# Minibinder substitutions against TsaE

The target is the tRNA threonylcarbamoyladenosine biosynthesis protein TsaE from Verrucomicrobiota, possibly just one domain of it.

Target sequence: MISLGAEVGRLLGLGDVVSLEGPLGAGKTQFSKGLAVGLESHAEVSSPTFALVHEYDGGRVPVAHFDFYRLESADELLTTGYDDNVAEGVTIVEWGNKFPEVLPASALRFVFEVVDPSTRVVRLVS

The binder is a 75-residue minibinder, which starts as: SLSMAERFRRFLKRTGITEESVKAGKLFLTLPPLEDEDEELSEEDKLDIRFFAELVKLYKEYLKERERERERERQ

Backbone model:
């Protein structure tokens, strides 16, 4: 999963948004660690479920990592600096389909699944 | 030389992948567990990762071109 995230991360640049959806243990955190590798950041990557946002510096561009899971409305993003982060770097969004209106049309959307203990699936969805 | 949108379209035609099949989540990759195990990825898994990433690259460029086309049509 990290290797896949690294390959995808090499494709990313200013203004790119990546949406990640799926249950805990399906690969979102490992994929996010890979994205940071491909963006040449050495920050310690973890899910911001309770913190709402984590920022990763030191790479090719600033990286902001959001989790929409606990948000009740898209209006809550107004106070997080979400729009500025999207404009100024790469944005990783967990559960981004919760508020699809805040994702750009060019956002890359990945769904993660657990099929069995030895098998994970990553889907590129529109 | 072919445009990236044309390369993606030809790839989709050759493989049978359609915009509808992408929307239905039919573009996917199966991988072993995510934990740091001592086992290396197989050469087949490494190749599958590279093909999937190439699909992501082509699809990203397609979305950017479609976005630019829509902006021109609205103007």
């Amino acid at each position: 999963m990290i290797s896949l995230g690294a390959e995808v991360g090499r494709l990313l640049g200013l203004g790119d948004v990546v949406s990640l959806e799926g249950p805990l243990g399906a690969g979102k955190t490992q994929f996010s660690k890979g994205l940071a590798v491909g963006l040449e950041s050495h920050a310690e990557v973890s899910s911001p479920t309770f913190a709402l946002v984590h920022e990763y510096d030191g790479g090719r561009v600033p990286v902001a990592h959001f989790d929409f899971y606990r948000l009740e409305s898209a209006d809550e993003l107004l106070t997080t600096g979400y729009d500025d982060n999207v404009a100024e770097g790469v944005t990783i969004v967990e559960w981004g389909n919760k508020f699809p209106e805040v994702l750009p049309a060019s956002a890359l959307r990945f769904v993660f699944e657990v099929v069995d203990p030895s098998t994970r699936v990553v889907r590129l969805v529109s | 030389s072919l445009s990236m949108a044309e390369r993606f379209r030809r790839f989709l035609k050759r493989t049978g992948i359609t915009e509808e099949s992408v929307k239905a989540g039919k573009l996917f990759l199966t991988l072993p567990p995510l934990e740091d195990e001592d086992e290396e990825l197989s050469e087949e898994d490494k190749l599958d990762i590279r093909f999937f990433a190439e699909l992501v690259k082509l699809y990203k460029e397609y979305l950017k071109e479609r976005e630019r086309e829509r902006e021109r049509e609205r103007q």

The target's site includes a strand running through R120 to L124, a helix bearing L4, E7 and L11, and nearby D16, S106, L108 and F110. The binder lays its own strand beside the target's and sets its third helix across the adjoining surface. All structures and outcomes here are computed, with no experimental measurement behind them. Each mutant is built on the running best and compared with it.

## The binder's strand and its surroundings

Does the P33->V mutant hold onto the target as well as the starting design?

Yes, it is predicted to hold about as well. In the binder's loop just past the strand, proline rests against target S118. Valine has the backbone NH that proline lacks, and it forms a backbone hydrogen bond with S118 while also reaching target R120. Binder T30 meets target V121 too. These additions bring no clear advantage, so the starting design remains the running best.

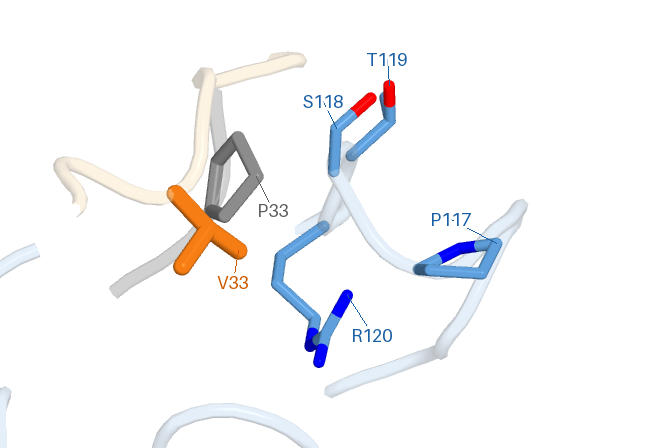
P33->V beside target S118 and R120, with the old side chain gray, the new one orange and target residues blue. In every panel, a dashed line is a polar contact in that particular model; some don't hold up in repeat predictions, and the text doesn't count them.

Can I order L31->H/L34->E without worrying about losing binding?

No, predicted binding drops. On the binder's strand, L31 nestles against target M1 and L4. Histidine keeps the backbone bond to target R120 but gives up that nonpolar contact. In the loop, L34 lies against target Q30, whereas glutamate only grazes target M1. Both substitutions replace leucine with something more polar, and either could be responsible. Neither is kept.

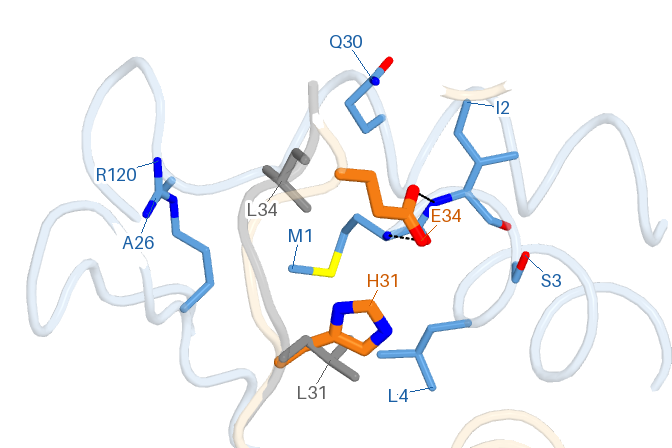
L31->H/L34->E near target M1, L4, Q30 and R120.

Does the F28->L/F52->V mutant lose affinity for the target?

Yes, the predicted loss is large. Binder F28 lies across target V121 and R123, while F52, on the third helix, sits against target L4 and F110. The mutant cannot be placed reliably, so its contacts are unknown. Shrinking aromatic side chains may leave gaps, but the pair does not reveal which matters. The running best stands.

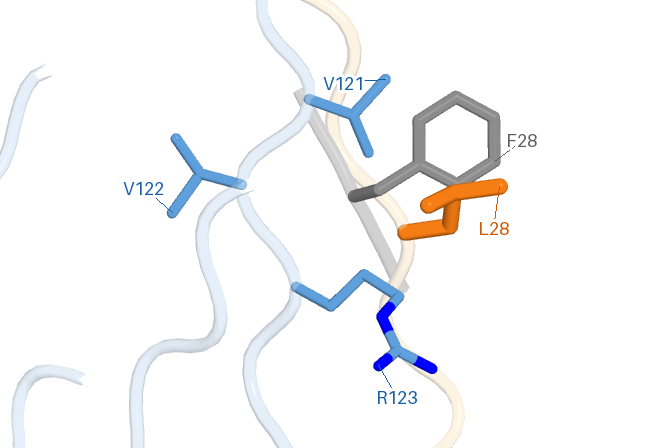
F28->L beside target V121, V122 and R123.

What is the call on L29->F/F52->L: keep, cut or indifferent?

Cut, because predicted binding worsens. Binder L29 and F52 both touch target L4, and L29 also pairs its backbone with target V122. Moving the ring from helix to strand preserves the overall composition, yet yields no dependable model of the complex. The shape at each position may matter more than the total nonpolar bulk.

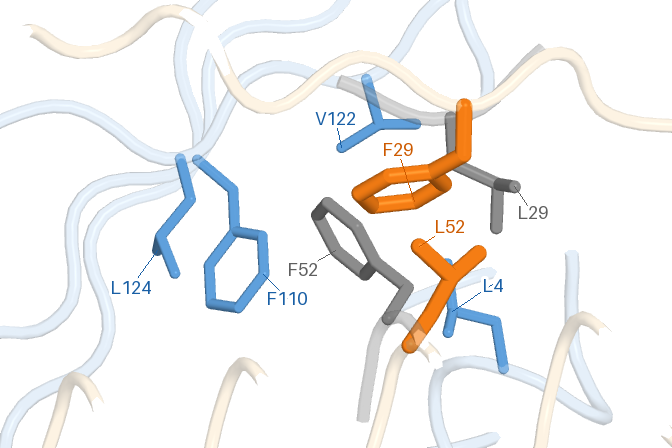
L29->F/F52->L near target L4, F110, V122 and L124.

Is F28->V/E39->D harmful or helpful to the complex?

It is predicted to be helpful. Binder V28 stays against target R123 but no longer reaches V121, and loop position 39 makes no lasting target contact with either acid. Elsewhere, binder A24 and G25 gain backbone hydrogen bonds to target S126, and binder Y59 meets target L108. Valine suits strands and may let this one settle better, though its effect cannot be separated from that of D39. Both substitutions enter the running best.

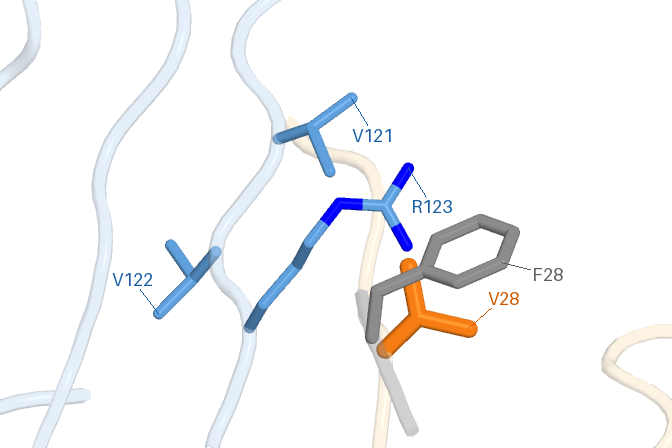
F28->V beside target V121, V122 and R123.

## The third helix and neighboring loops

Does the A24->E/Y59->L mutant hold onto the target as well as the running best?

No, it is predicted to hold far less well. Binder A24, on the second helix, bonds through its backbone to target S126, and Y59 covers target L108 and L124. The mutant has no trustworthy placement. Leucine may cover too little of that patch, or glutamate may sit poorly by the end of the target's chain. Both are dropped.

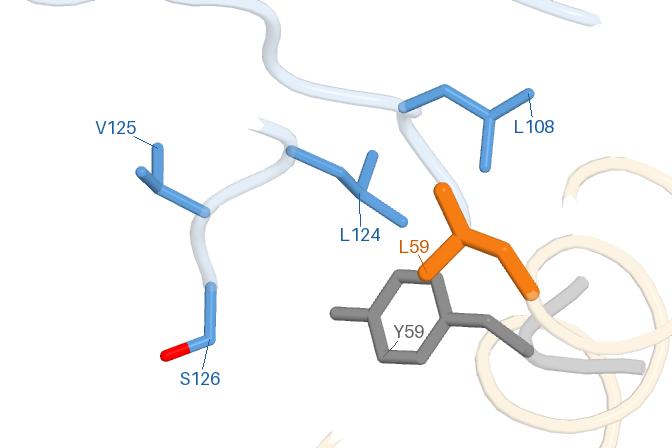
Y59->L near target L108, L124, V125 and S126, with the mutant laid onto the earlier design's pose.

Can I order K60->R without worrying about losing binding?

No, binding is expected to drop. Binder K60 forms a salt bridge with target D16 and leans on target L108. Arginine keeps the charge and both interactions, so the contacts do not explain the decline. Lysine stays.

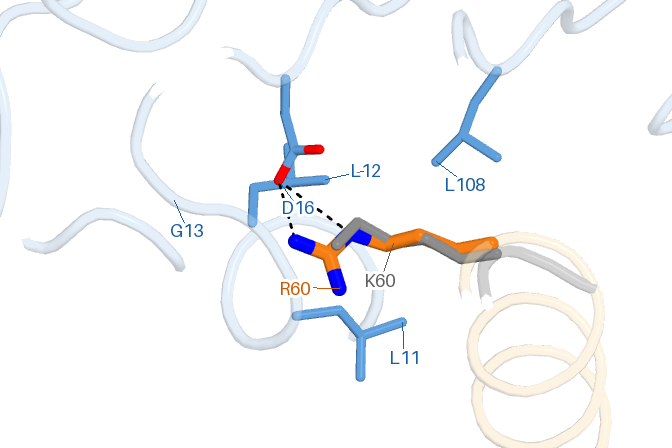
K60->R near target L11, D16 and L108.

Does the L41->I mutant lose affinity for the target?

Yes, it loses a great deal of predicted affinity. Either side chain at this binder loop position only brushes target S3. Farther away, however, binder G25 loses its backbone bond to target S126, and binder P33 loses contact with target R120. Isoleucine branches closer to the backbone, which may reshape the loop and shift the binder. Leucine is retained.

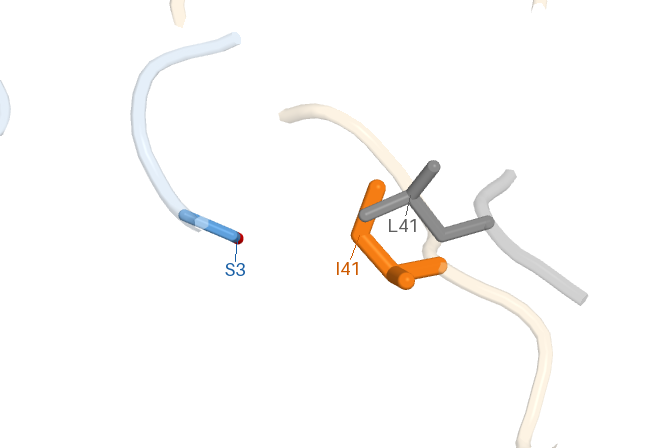
L41->I beside target S3.

What is the call on E67->L: keep, cut or indifferent?

Keep, because predicted binding improves. Far along the binder's third helix, glutamate scarcely reaches target S106, whereas leucine settles against both A105 and S106. A nonpolar side chain probably covers these small loop residues at less cost than a charged one that prefers water. Although binder K60 loses contact with target L108, L67 joins V28 and D39 in the running best.

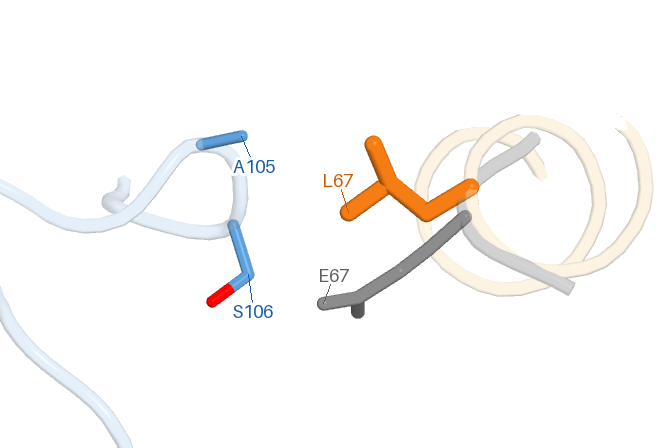
E67->L beside target A105 and S106.

With L67 in place, is K60->R harmful or helpful to the complex?

It is predicted to be very harmful. Here binder K60 holds only its salt bridge to target D16. Arginine preserves that bridge and restores contact with target L108, so again the contacts offer no explanation. The running best keeps lysine.

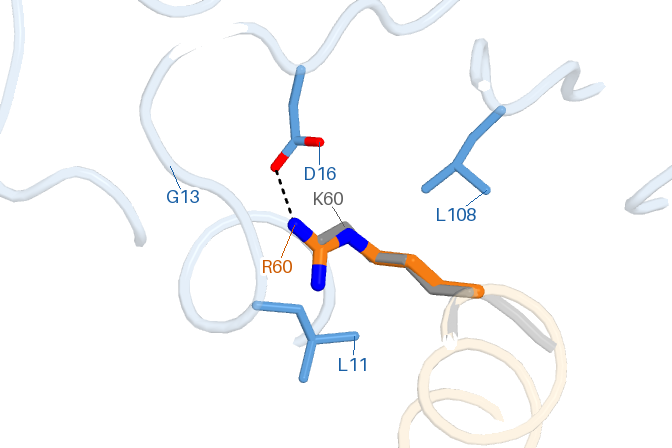
K60->R near target L11, G13, D16 and L108.

## Around the edges of the interface

Does the K26->N mutant hold onto the target as well as the running best?

Yes, the prediction is about level. In the binder loop leading into the strand, both lysine and asparagine merely skim target L124, suggesting that the positive charge matters little here. Binder K60 regains target L108, while binder G25 loses a backbone bond to target V125. The substitution is not carried forward.

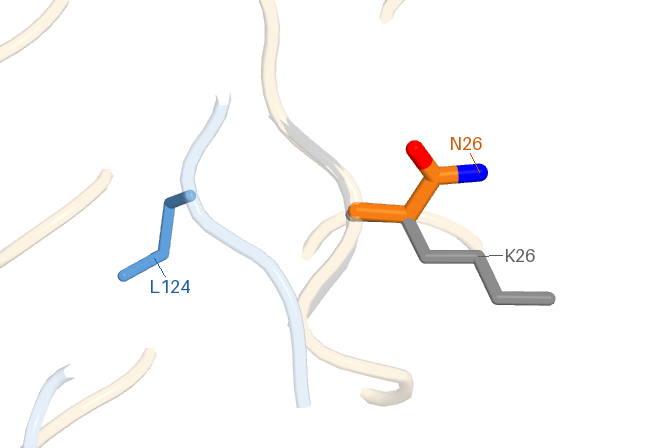
K26->N beside target L124.

Can I order R50->K without worrying about losing binding?

No, predicted binding falls sharply. Neither side chain at this position on the binder's third helix makes a steady target contact, and the interface does not account for the result. Arginine might support the binder's own structure in a way lysine cannot, but that is conjecture. R50 stays.

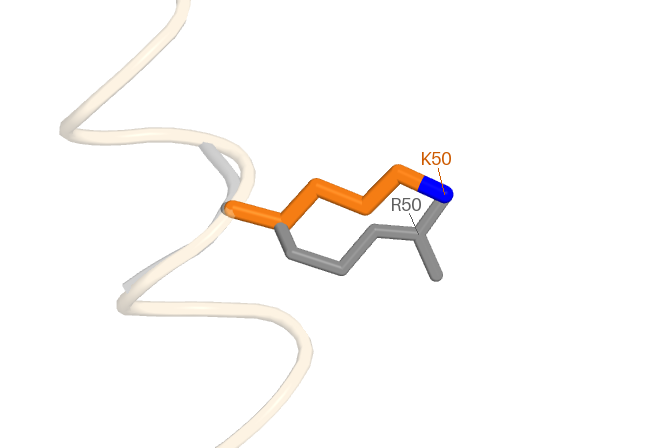
R50->K, with no target residue close enough to be drawn.

Does the F8->E/P33->V mutant lose affinity for the target?

Yes, the computed loss is large. Position 8, on the binder's first helix, has no lasting target contact before or after. Binder V33 again bonds to the backbone of target S118, but hydrogen bonds disappear from binder G25 to target V125 and S126, and from binder E35 to target Q30. Since P33->V alone was neutral in the starting design, suspicion falls on F8->E, whose charge may disturb the binder's fold. Neither is adopted.

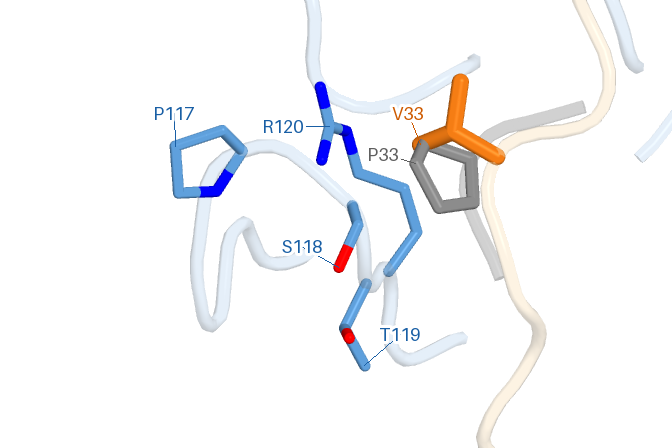
P33->V near target P117, S118, T119 and R120.

## Along the third helix and back to the strand

What is the call on R50->K/K60->R: keep, cut or indifferent?

Cut, because predicted binding is far worse. Binder position 50 still makes no steady target contact. Binder R60 keeps the bridge to target D16, touches target L108 and adds a hydrogen bond to the backbone of target L11. Each substitution already fared badly alone on this running best, and the added bond does not rescue the pair.

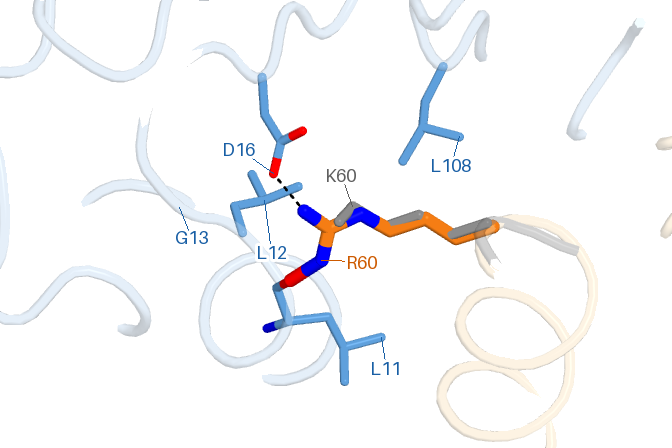
K60->R near target L11, L12, D16 and L108.

Is K57->R harmful or helpful to the complex?

Neither, as the prediction is roughly neutral. Both side chains on the binder's third helix lie against target L11, probably using the nonpolar stretch they share. Binder E37 gains backbone-directed hydrogen bonds to target M1 and I2, without a clear benefit. The running best is unchanged.

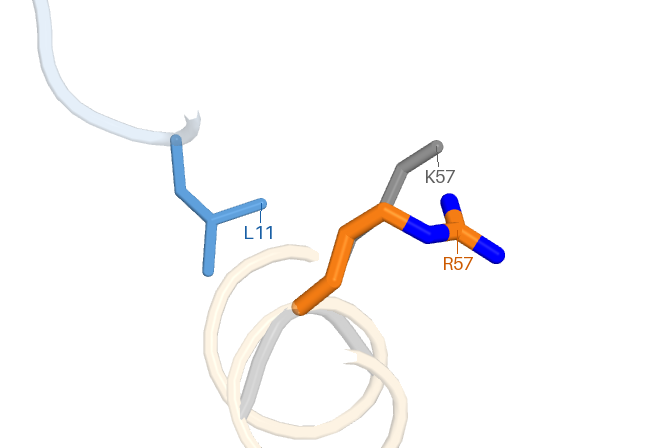
K57->R beside target L11.

Does the G25->T/K60->Y mutant hold onto the target as well as the running best?

No, its predicted hold is much weaker. Binder G25 makes backbone bonds with target V125 and S126, whereas threonine simply rests against V125. Binder Y60 touches target L108 but replaces the salt bridge to target D16 with an ordinary hydrogen bond. Binder A24, L31 and I49 also lose contacts, with target S126, L4 and E7 respectively. Either substitution could contribute, and both are left behind.

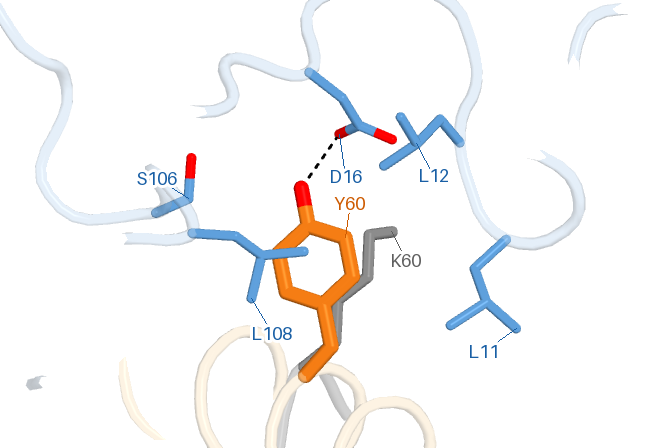
K60->Y near target L11, D16, S106 and L108.

Can I order G25->A without worrying about losing binding?

No, binding is expected to fall steeply. Adding just a methyl group where the binder's loop bonds to target V125 and S126 leaves no reliable model of the complex. Glycine may permit a backbone shape or close approach that larger residues cannot, which would also fit the threonine mutant. G25 is retained.

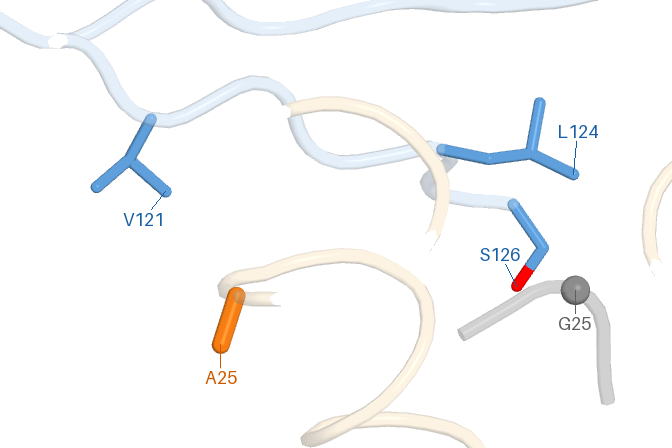
G25->A near target V121, L124 and S126, with the mutant laid onto the earlier design's pose.

Does the P33->V/K60->R mutant lose affinity for the target?

No, predicted affinity is preserved. Binder V33 adds its backbone bond to target S118. Binder R60 keeps the bridge to target D16 and reaches target L108 and the L11 backbone, while binder E35 loses its bond to target Q30. Since K60->R alone was costly, valine may compensate for it, so arginine's effect appears to depend on context. With no net gain, the pair is not adopted.

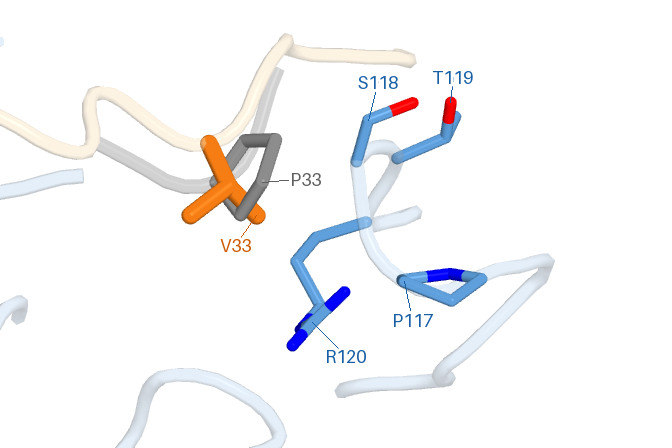
P33->V beside target S118 and R120.

## What the target wants from a binder

The overall best design carries F28->V/E39->D/E67->L. It is predicted to bind far better than the start, with a confidently modelled interface.

Final sequence: SLSMAERFRRFLKRTGITEESVKAGKLVLTLPPLEDEDDELSEEDKLDIRFFAELVKLYKEYLKERLRERERERQ

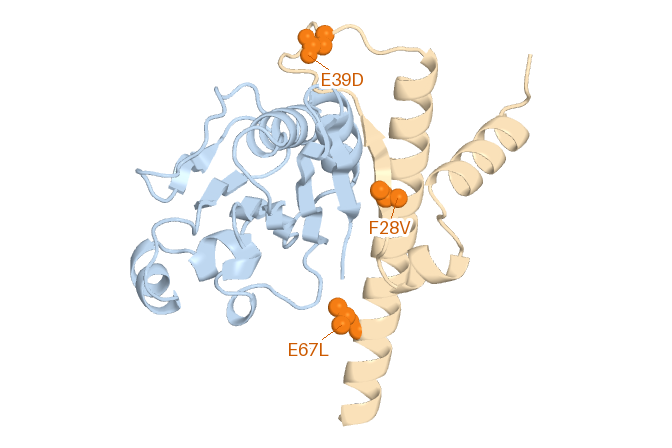
The final complex, with the target pale blue, the binder pale orange and side chains that differ from the start as orange spheres.

The predictions favor a binder strand whose L27, L29 and L31 pair through the backbone with target L124, V122 and R120, with leucine side chains covering target M1, L4 and L124. Glycine at binder position 25 suits the approach to target V125 and S126. Valine serves at binder position 28, though its gain came together with D39.

On the binder's third helix, the predictions favor a nonpolar face: I49, F52 and V56 over target L4, L11 and F110, Y59 over target L108 and L124, and leucine at 67 against target A105 and S106. The aromatics at 52 and 59 look worth keeping, although they were only changed in pairs. Lysine at binder position 60 is the safest partner for target D16.

Binder positions 26, 33 and 57 tolerate asparagine, valine and arginine respectively. The predictions argue against a side chain at 25, polar residues at 31 and 34 together, and probably a charge at 8. They also disfavor L41->I and R50->K, showing that even conservative substitutions with little or no target contact can be costly.